# Editing a nanobody against a bacterial Toprim domain-containing protein

The surface this nanobody covers is mostly loop, much of it near the end of the target chain, with a few helical residues alongside. The target is a bacterial Toprim domain-containing protein, possibly just one domain of it. All structures and outcomes here are model predictions, and none has been tested by experiment.

Target sequence: MAIVNKVIIVEGKSDKKRVQQVIAEPVNIICTHGTMSIDKLDDMIESLYDKQVFVLADSDDEGDRIRNWFKRYLSESEHIFIDKTYCQVANCPKQYLAHVLSKHGFTCKKETPLLPNINNERLVLVNE

Starting nanobody: EVQLVESGGGLVQAGGSLRLSCVASGIDVGINFLAWYRQPPGNERDWVATIWKPLILYADSVKGRFTVSRDNAKNTLYLQMNSLEPEDTATYYCWDDENQIWGQGTLVTVSS

Backbone model:
């Protein structure tokens, strides 16, 4: 029997909606809705103890704060990064988000055309 | 309603050039994540190029020969194809990521 153990932590509801539009497997998506308090952290850690936790936050100050909380209090969590030159999570192209999530082992909806393997570190602007 | 309409395909000899157009309605060519794909006869659809904001990416097989551009005033995406080879023969499609839609395609035939 497979139990759904995957949890994705996002900042807000618009991030959750974008992920739902791309993911094709059962996953629990939890919104932090801003500041992580000690009380909320304790409750969250208990609910996440035996889950495979992924942190998908923007590459900005708020996203970094969320990541640092998880690094400190749930060090086994895996961190998913979106290249900020492309997008934030909520407005990320579906094909790019699908590519990123697939690299972390998620099954994504098949109607999105596949990108070839692209090195996300080396995107090059081409002026015309 | 969102529509993408490709045009500019035709028969051309190897070494020649063509410019394809994709006229969009219901989306903003300057904002949306757009791409060109092609489907050679009897084969799967292959990625050609992507444009999003200032970012442009090309498949290795077309780098240096193909150029993507856009005209925001005409809401049109272009694919300039130079130094065409018989292997470039395909139906060319533009694609919009946000709405997950394809145009109807335009056929390019490159003869030797």

Numbering is sequential along each chain and follows no antibody scheme. At the start, the nanobody's CDR3 loop meets target Arg18, Pro93 to Gln95, Thr112 and Pro113. CDR1 touches target Pro93, while CDR2 reaches from target Tyr86 and Pro93 to the stretch around Leu123 and Val126. Framework residues also contact the target.

Each trial edits the best design so far, called the template, and is compared with it. Edits always refer to the nanobody.

## Trial 1: p.Gln100Val

Gln100, in CDR3, hydrogen-bonds to target Thr112. With valine in its place, the design is superior by the score and becomes the template. Val100 packs against target Glu111. A compact, branched side chain may fit here well enough to outweigh the lost hydrogen bond.

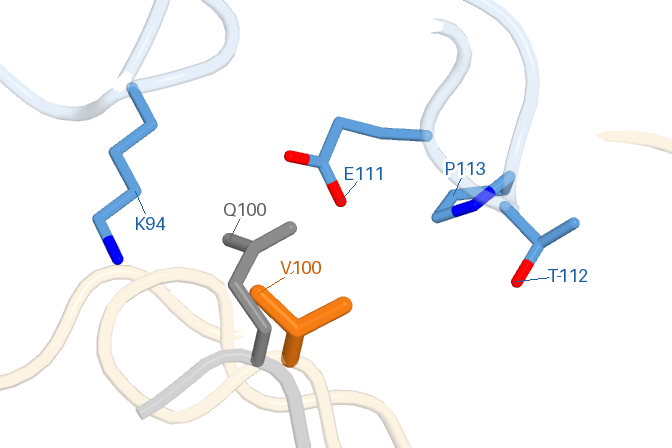
Close-up of p.Gln100Val, with the old side chain gray, the new one orange, and target Lys94, Glu111, Thr112 and Pro113 blue. Each close-up shows one of several predicted models, with close polar atoms joined by dashes; the text counts only contacts that most of the models share.

## Trial 2: p.Asp97His

Asp97, also in CDR3, packs against target Pro93 and Lys94 and hydrogen-bonds to the backbone of Lys94 and Gln95. Histidine gives a far poorer predicted binder, with no reliable placement on the target. A small carboxylate is well suited to accepting hydrogen bonds from backbone amides, and a ring probably cannot reproduce that geometry.

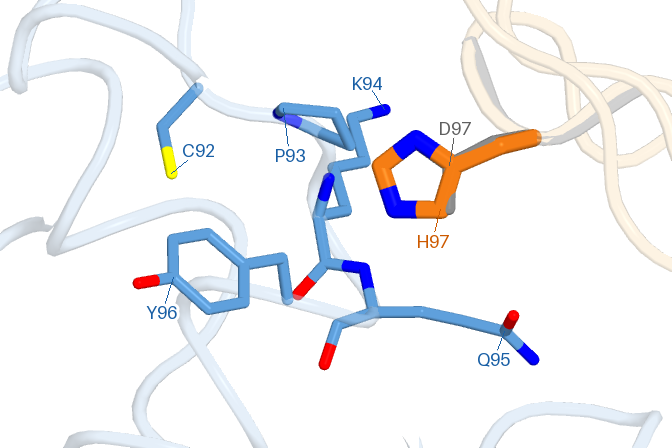
p.Asp97His laid onto the template's pose, beside target Pro93, Lys94 and Gln95.

## Trial 3: p.Leu57Arg

In the current template, CDR2 residue Leu57 has no consistent target contact. The arginine variant is far inferior by the score, and its position on the target is uncertain. The contacts do not explain this, though a charge may be unwelcome here.

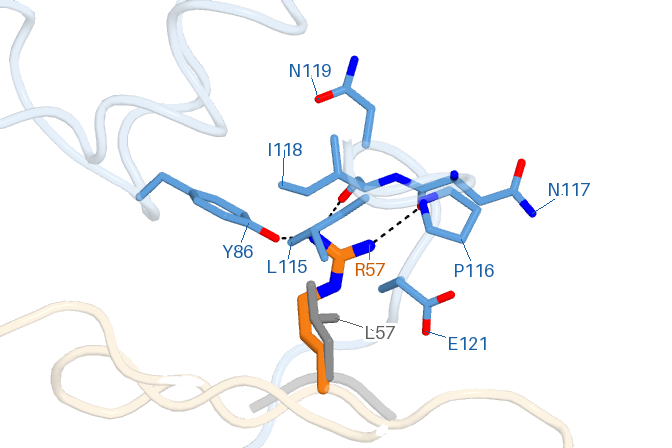
p.Leu57Arg near target Tyr86, Leu115, Ile118 and Glu121.

## Trial 4: p.Asp97Trp

Tryptophan replaces the aspartate that bonds to the backbone of target Lys94 and Gln95. The result is a much poorer predicted binder, without a dependable binding arrangement. Indole offers ample packing surface but cannot stand in for the carboxylate's oxygens, which is the likely problem.

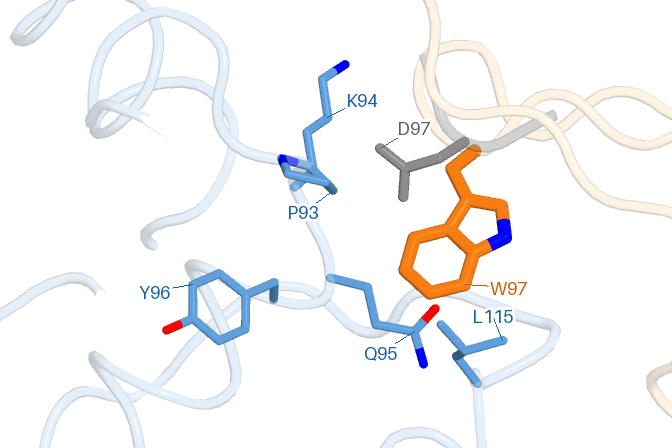
p.Asp97Trp with target Pro93, Lys94, Gln95 and Tyr96.

## Trial 5: p.Glu98Asp

Glu98 in CDR3 forms a salt bridge with target Arg18, and its backbone hydrogen-bonds to target Lys94. Shortened to aspartate, it leaves the design far inferior by the score, with no convincing complex. The charge is unchanged, so reach may be what matters: one methylene fewer could put Arg18 out of range.

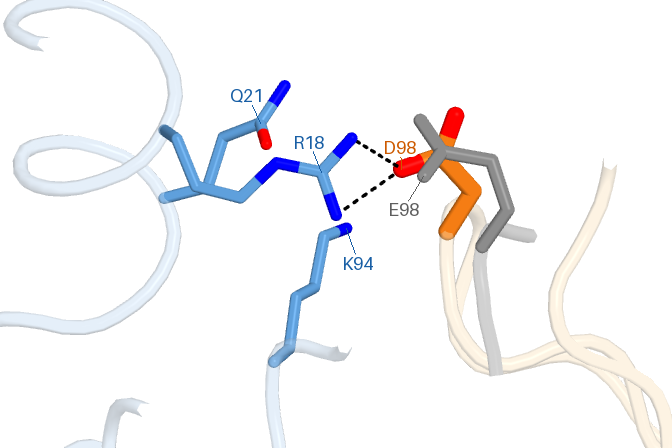
p.Glu98Asp with target Arg18, Gln21 and Lys94.

## Trial 6: p.Pro54Trp and p.Leu55Trp

In CDR2, Pro54 lacks a regular target partner, while Leu55 packs against target Tyr86 and Leu123. The double tryptophan variant is a poorer predicted binder and is set aside.

Trp54 makes a backbone-to-backbone hydrogen bond with target Val126, Trp55 packs against target Thr85, Tyr86 and Val124, and nanobody Leu57 picks up target Leu123. New contacts therefore need not improve a design. The rings may force an awkward fit, but neither edit can be blamed individually.

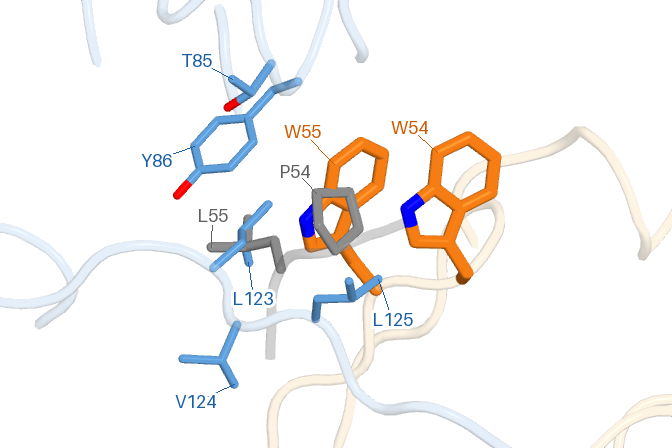
p.Pro54Trp and p.Leu55Trp with target Thr85, Tyr86, Leu123, Val124 and Leu125.

## Trial 7: p.Val100Asp

Val100, which rests against target Glu111, becomes aspartate. This design is inferior by the score and has no well-defined placement. It gives up valine's nonpolar surface, which probably matters, and repulsion from Glu111 could add to the cost.

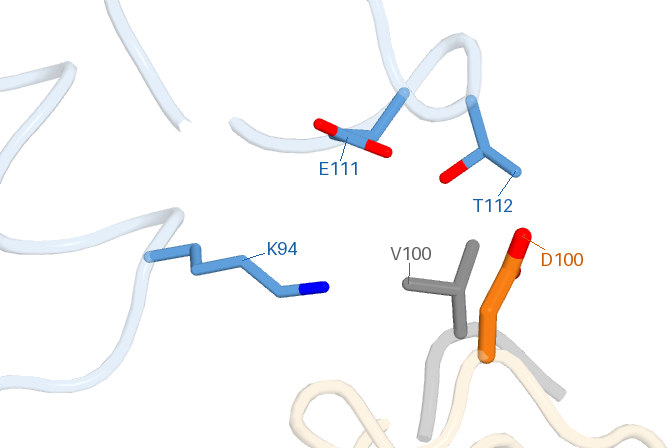
p.Val100Asp with target Lys94, Glu111 and Thr112.

## Trial 8: p.Leu57Glu

Glutamate replaces Leu57, which still has no lasting contact with the target. A far poorer predicted binder results, with no trustworthy arrangement of the two chains. Since both charges fare badly, this position may need hydrophobic character, perhaps to support CDR2 itself.

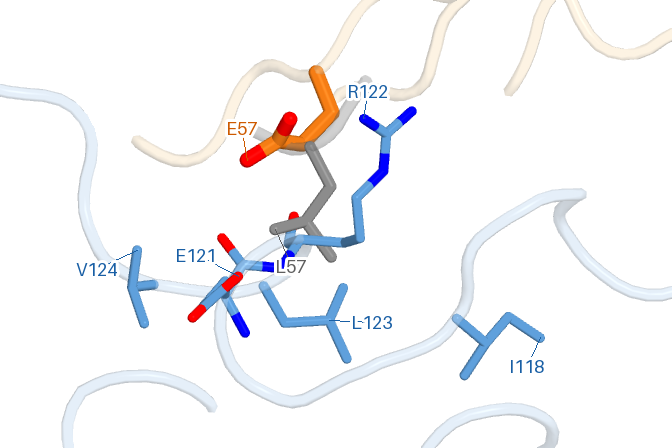
p.Leu57Glu near target Ile118, Glu121, Arg122 and Leu123.

## Trial 9: p.Val100Ala

Alanine trims two methyl groups from the valine that packs against target Glu111. By the score, the variant is far inferior, and its docking is unresolved. Being nonpolar seems insufficient: the side chain probably also needs enough bulk to reach the target.

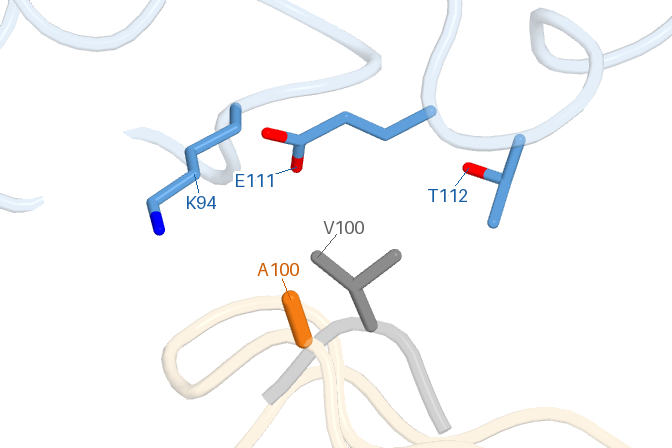
p.Val100Ala with target Lys94, Glu111 and Thr112.

## Trial 10: p.Asp97Ser

Serine puts a hydroxyl where Asp97 meets target Pro93 and the backbone of Lys94 and Gln95. This is a much poorer predicted binder, with no secure placement. Serine is small and polar, so crowding cannot easily explain every loss here. The carboxylate itself appears to be needed.

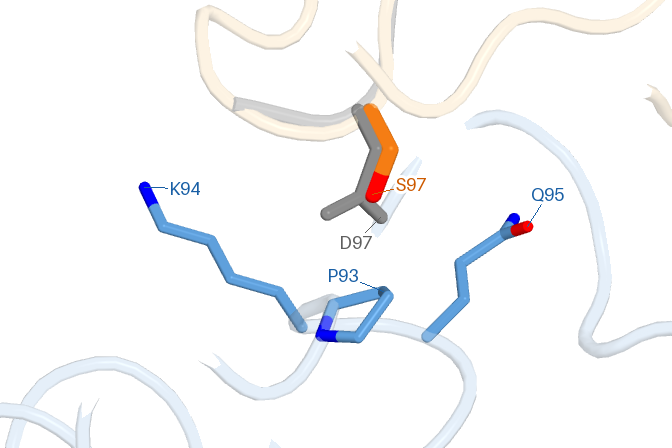
p.Asp97Ser laid onto the template's pose, beside target Pro93, Lys94 and Gln95.

## Trial 11: p.Trp52Met

Trp52 in CDR2 packs against target Tyr86, Cys87 and Pro93. Methionine makes the design far inferior by the score, and no clear complex emerges. Although hydrophobic, a thin, flexible chain probably cannot replace the broad, rigid face that tryptophan presents to the tyrosine and proline rings.

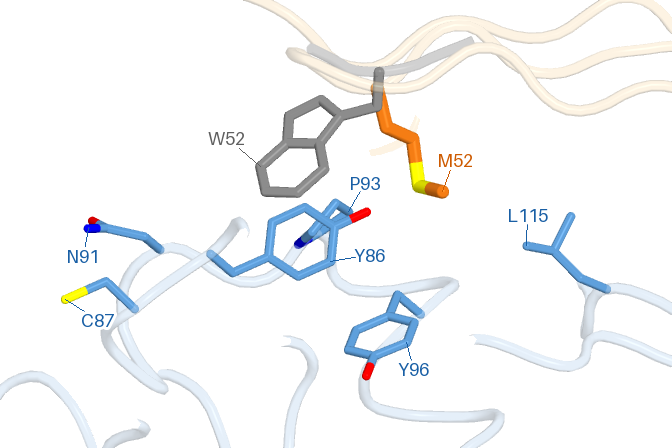
p.Trp52Met with target Tyr86, Cys87, Asn91 and Pro93.

## Trial 12: p.Pro54Trp and p.Val100His

Pro54 has no stable target contact, and Val100 packs against target Glu111. Changing both produces a far poorer predicted binder whose placement is in doubt. Trp54 was compatible with a defined complex in trial 6, so suspicion falls on histidine, but this pair does not isolate it.

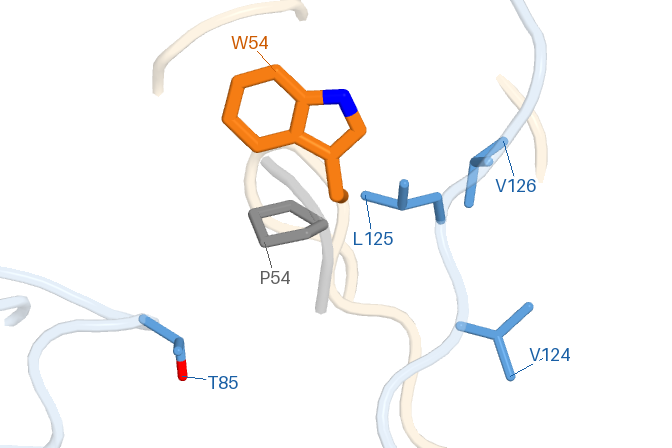
p.Pro54Trp laid onto the template's pose, near target Thr85, Val124, Leu125 and Val126.

## Trial 13: p.Ile56Glu

Ile56 in CDR2 only grazes target Val126. The glutamate variant is superior by the score, so it takes over as the template, retaining Val100. Glu56 likewise just brushes Val126, and the contacts do not account for the gain. Possibly a largely exposed position is better served by a side chain that interacts well with water.

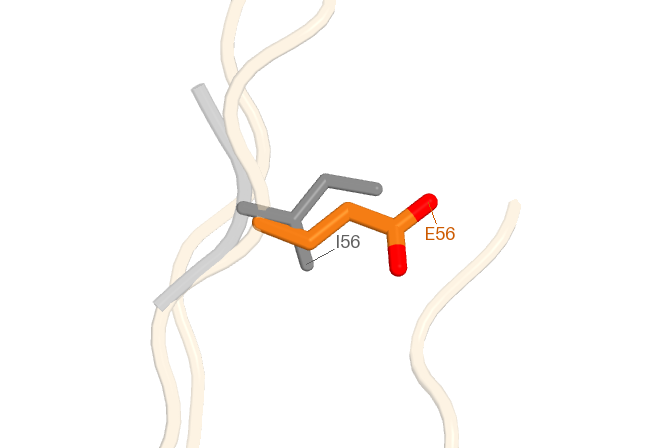
p.Ile56Glu with the old binder laid onto the new pose and no target residue close enough to draw.

## Trial 14: p.Leu57Phe and p.Asp97Ile

In this template Leu57 packs against target Leu123, while Asp97 keeps its packing and hydrogen bonds at target Pro93 to Gln95. The double variant is far inferior by the score and cannot be positioned with confidence. Losing Asp97 could suffice, given the earlier trials, so little can be concluded about Phe57.

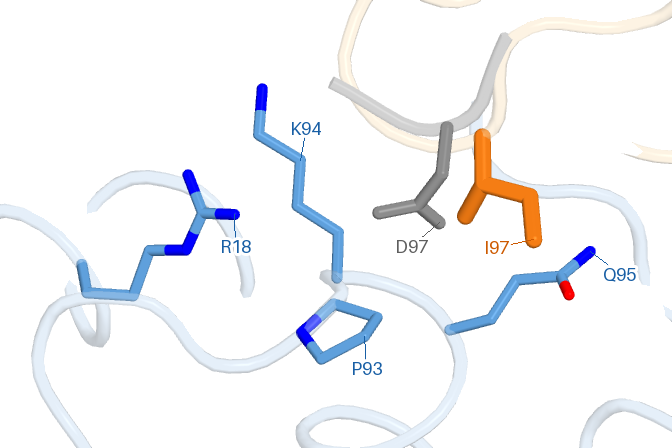
p.Asp97Ile laid onto the template's pose, with target Arg18, Pro93, Lys94 and Gln95.

## Trial 15: p.Phe33Tyr

Phe33 in CDR1 packs against target Pro93 and Gln95. Tyrosine yields a better predicted binder and joins Glu56 and Val100 in the template. Tyr33 keeps both packing contacts and adds a hydrogen bond to Gln95. The likely benefit is that its hydroxyl finds a polar partner without sacrificing the ring's fit.

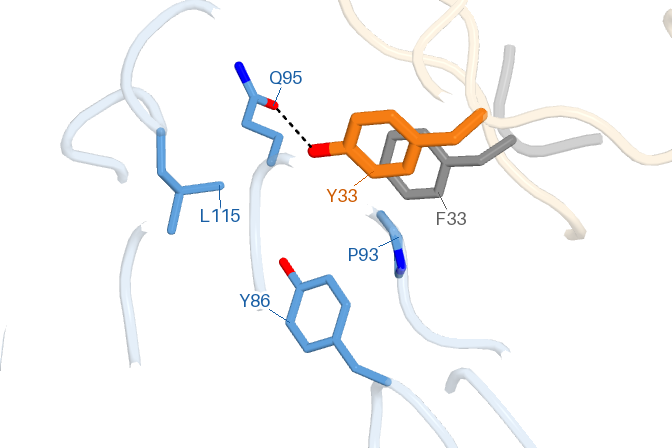
p.Phe33Tyr with target Tyr86, Pro93, Gln95 and Leu115.

## Trial 16: p.Val100Arg

Arginine replaces the valine lying against target Glu111. The design is a far poorer predicted binder, with no settled binding arrangement. A salt bridge might have seemed possible, but neither charge does well here. Valine's compact shape is a more plausible explanation than simple charge pairing.

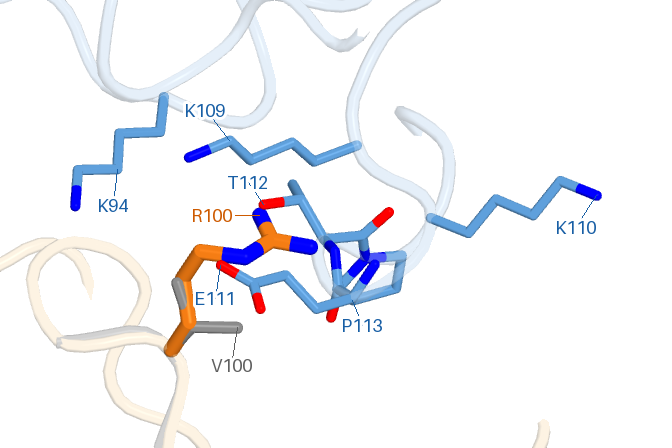
p.Val100Arg laid onto the template's pose, near target Lys94, Lys110, Glu111 and Thr112.

## Trial 17: p.Pro54Lys and p.Leu57Trp

Pro54 now lightly brushes target Val124 and Leu125, and Leu57 packs against target Ile118. Together the edits are superior by the score, and both enter the template.

Lys54 makes only glancing contact with target Val124, Leu125 and Asn127. Trp57 keeps Ile118 and also packs against target Arg122. A larger hydrophobic face fits the poor showing of charges at position 57, but the gain belongs to the pair, since neither edit is tested alone.

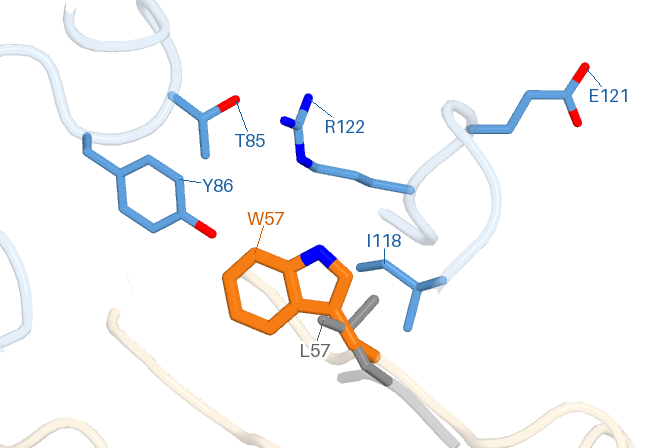
p.Leu57Trp with target Tyr86, Ile118, Glu121 and Arg122.

## Trial 18: p.Trp52Phe and p.Val100Asn

Trp52 packs against target Tyr86 and Pro93, and Val100 against target Glu111. With phenylalanine and asparagine, the design is much inferior by the score and lacks a credible placement. Both positions have proved sensitive, so the smaller ring, the loss of valine or both could be responsible.

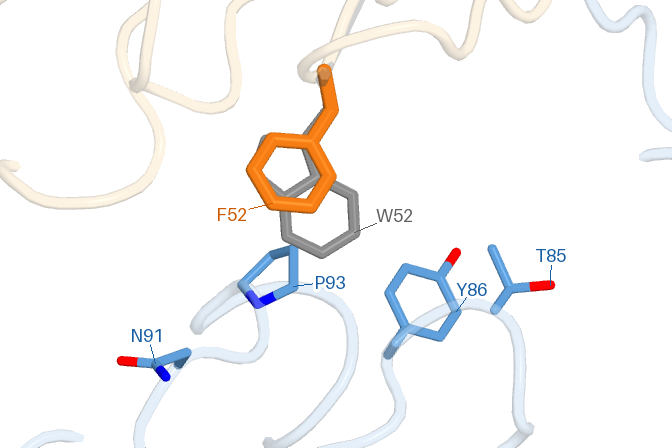
p.Trp52Phe laid onto the template's pose, with target Thr85, Tyr86, Asn91 and Pro93.

## Trial 19: p.Asp97Gly

Glycine removes the side chain that packs against target Pro93 and Lys94 and bonds to the Lys94 and Gln95 backbone. The outcome is a far poorer predicted binder, with no reliable complex. Large and small replacements alike probably suffer from the same missing carboxylate.

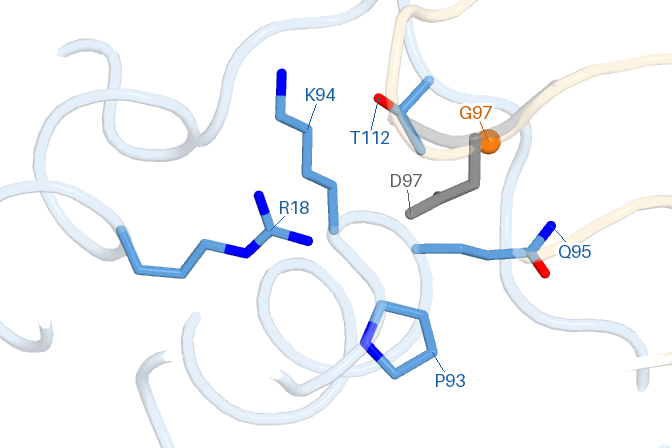
p.Asp97Gly laid onto the template's pose, with target Arg18, Pro93, Lys94 and Gln95.

## What the predictions favor

The best design is the template from trial 17, carrying p.Phe33Tyr, p.Pro54Lys, p.Ile56Glu, p.Leu57Trp and p.Gln100Val. It is a far better predicted binder than the starting nanobody, and its interface is modelled with confidence.

Final nanobody: EVQLVESGGGLVQAGGSLRLSCVASGIDVGINYLAWYRQPPGNERDWVATIWKKLEWYADSVKGRFTVSRDNAKNTLYLQMNSLEPEDTATYYCWDDENVIWGQGTLVTVSS

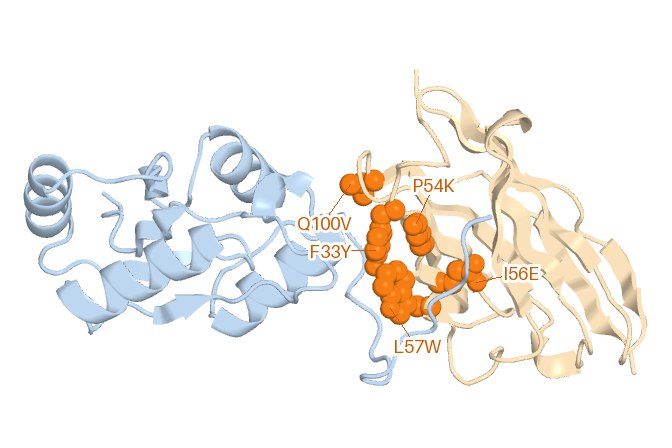
The whole final complex, with the target pale blue, the binder pale orange and the side chains that differ from the start as orange spheres.

The interface centers on target Pro93 to Gln95. Here the predictions favor nanobody Asp97 for backbone hydrogen bonds, Tyr33 for packing plus a bond to Gln95, and the broad ring of Trp52 against Pro93 and Tyr86. Glu98 appears to need its full length to reach target Arg18. Beside target Glu111, compact, branched valine is the best residue tried at position 100.

Nanobody Tyr37, Trp95 and Trp102 pack against target Pro113, and Trp47 against Pro116 and Ile118, though none is varied, so their importance is untested. Toward the target's end, Trp57 covers Ile118 and Arg122, an arrangement favored in combination with Lys54. The peripheral positions 54 and 56 accommodate charged side chains.

The predictions argue against replacing Asp97, shortening Glu98, giving up Trp52, placing a charge at position 57 or 100, shrinking Val100 to alanine, or installing tryptophans at 54 and 55 together.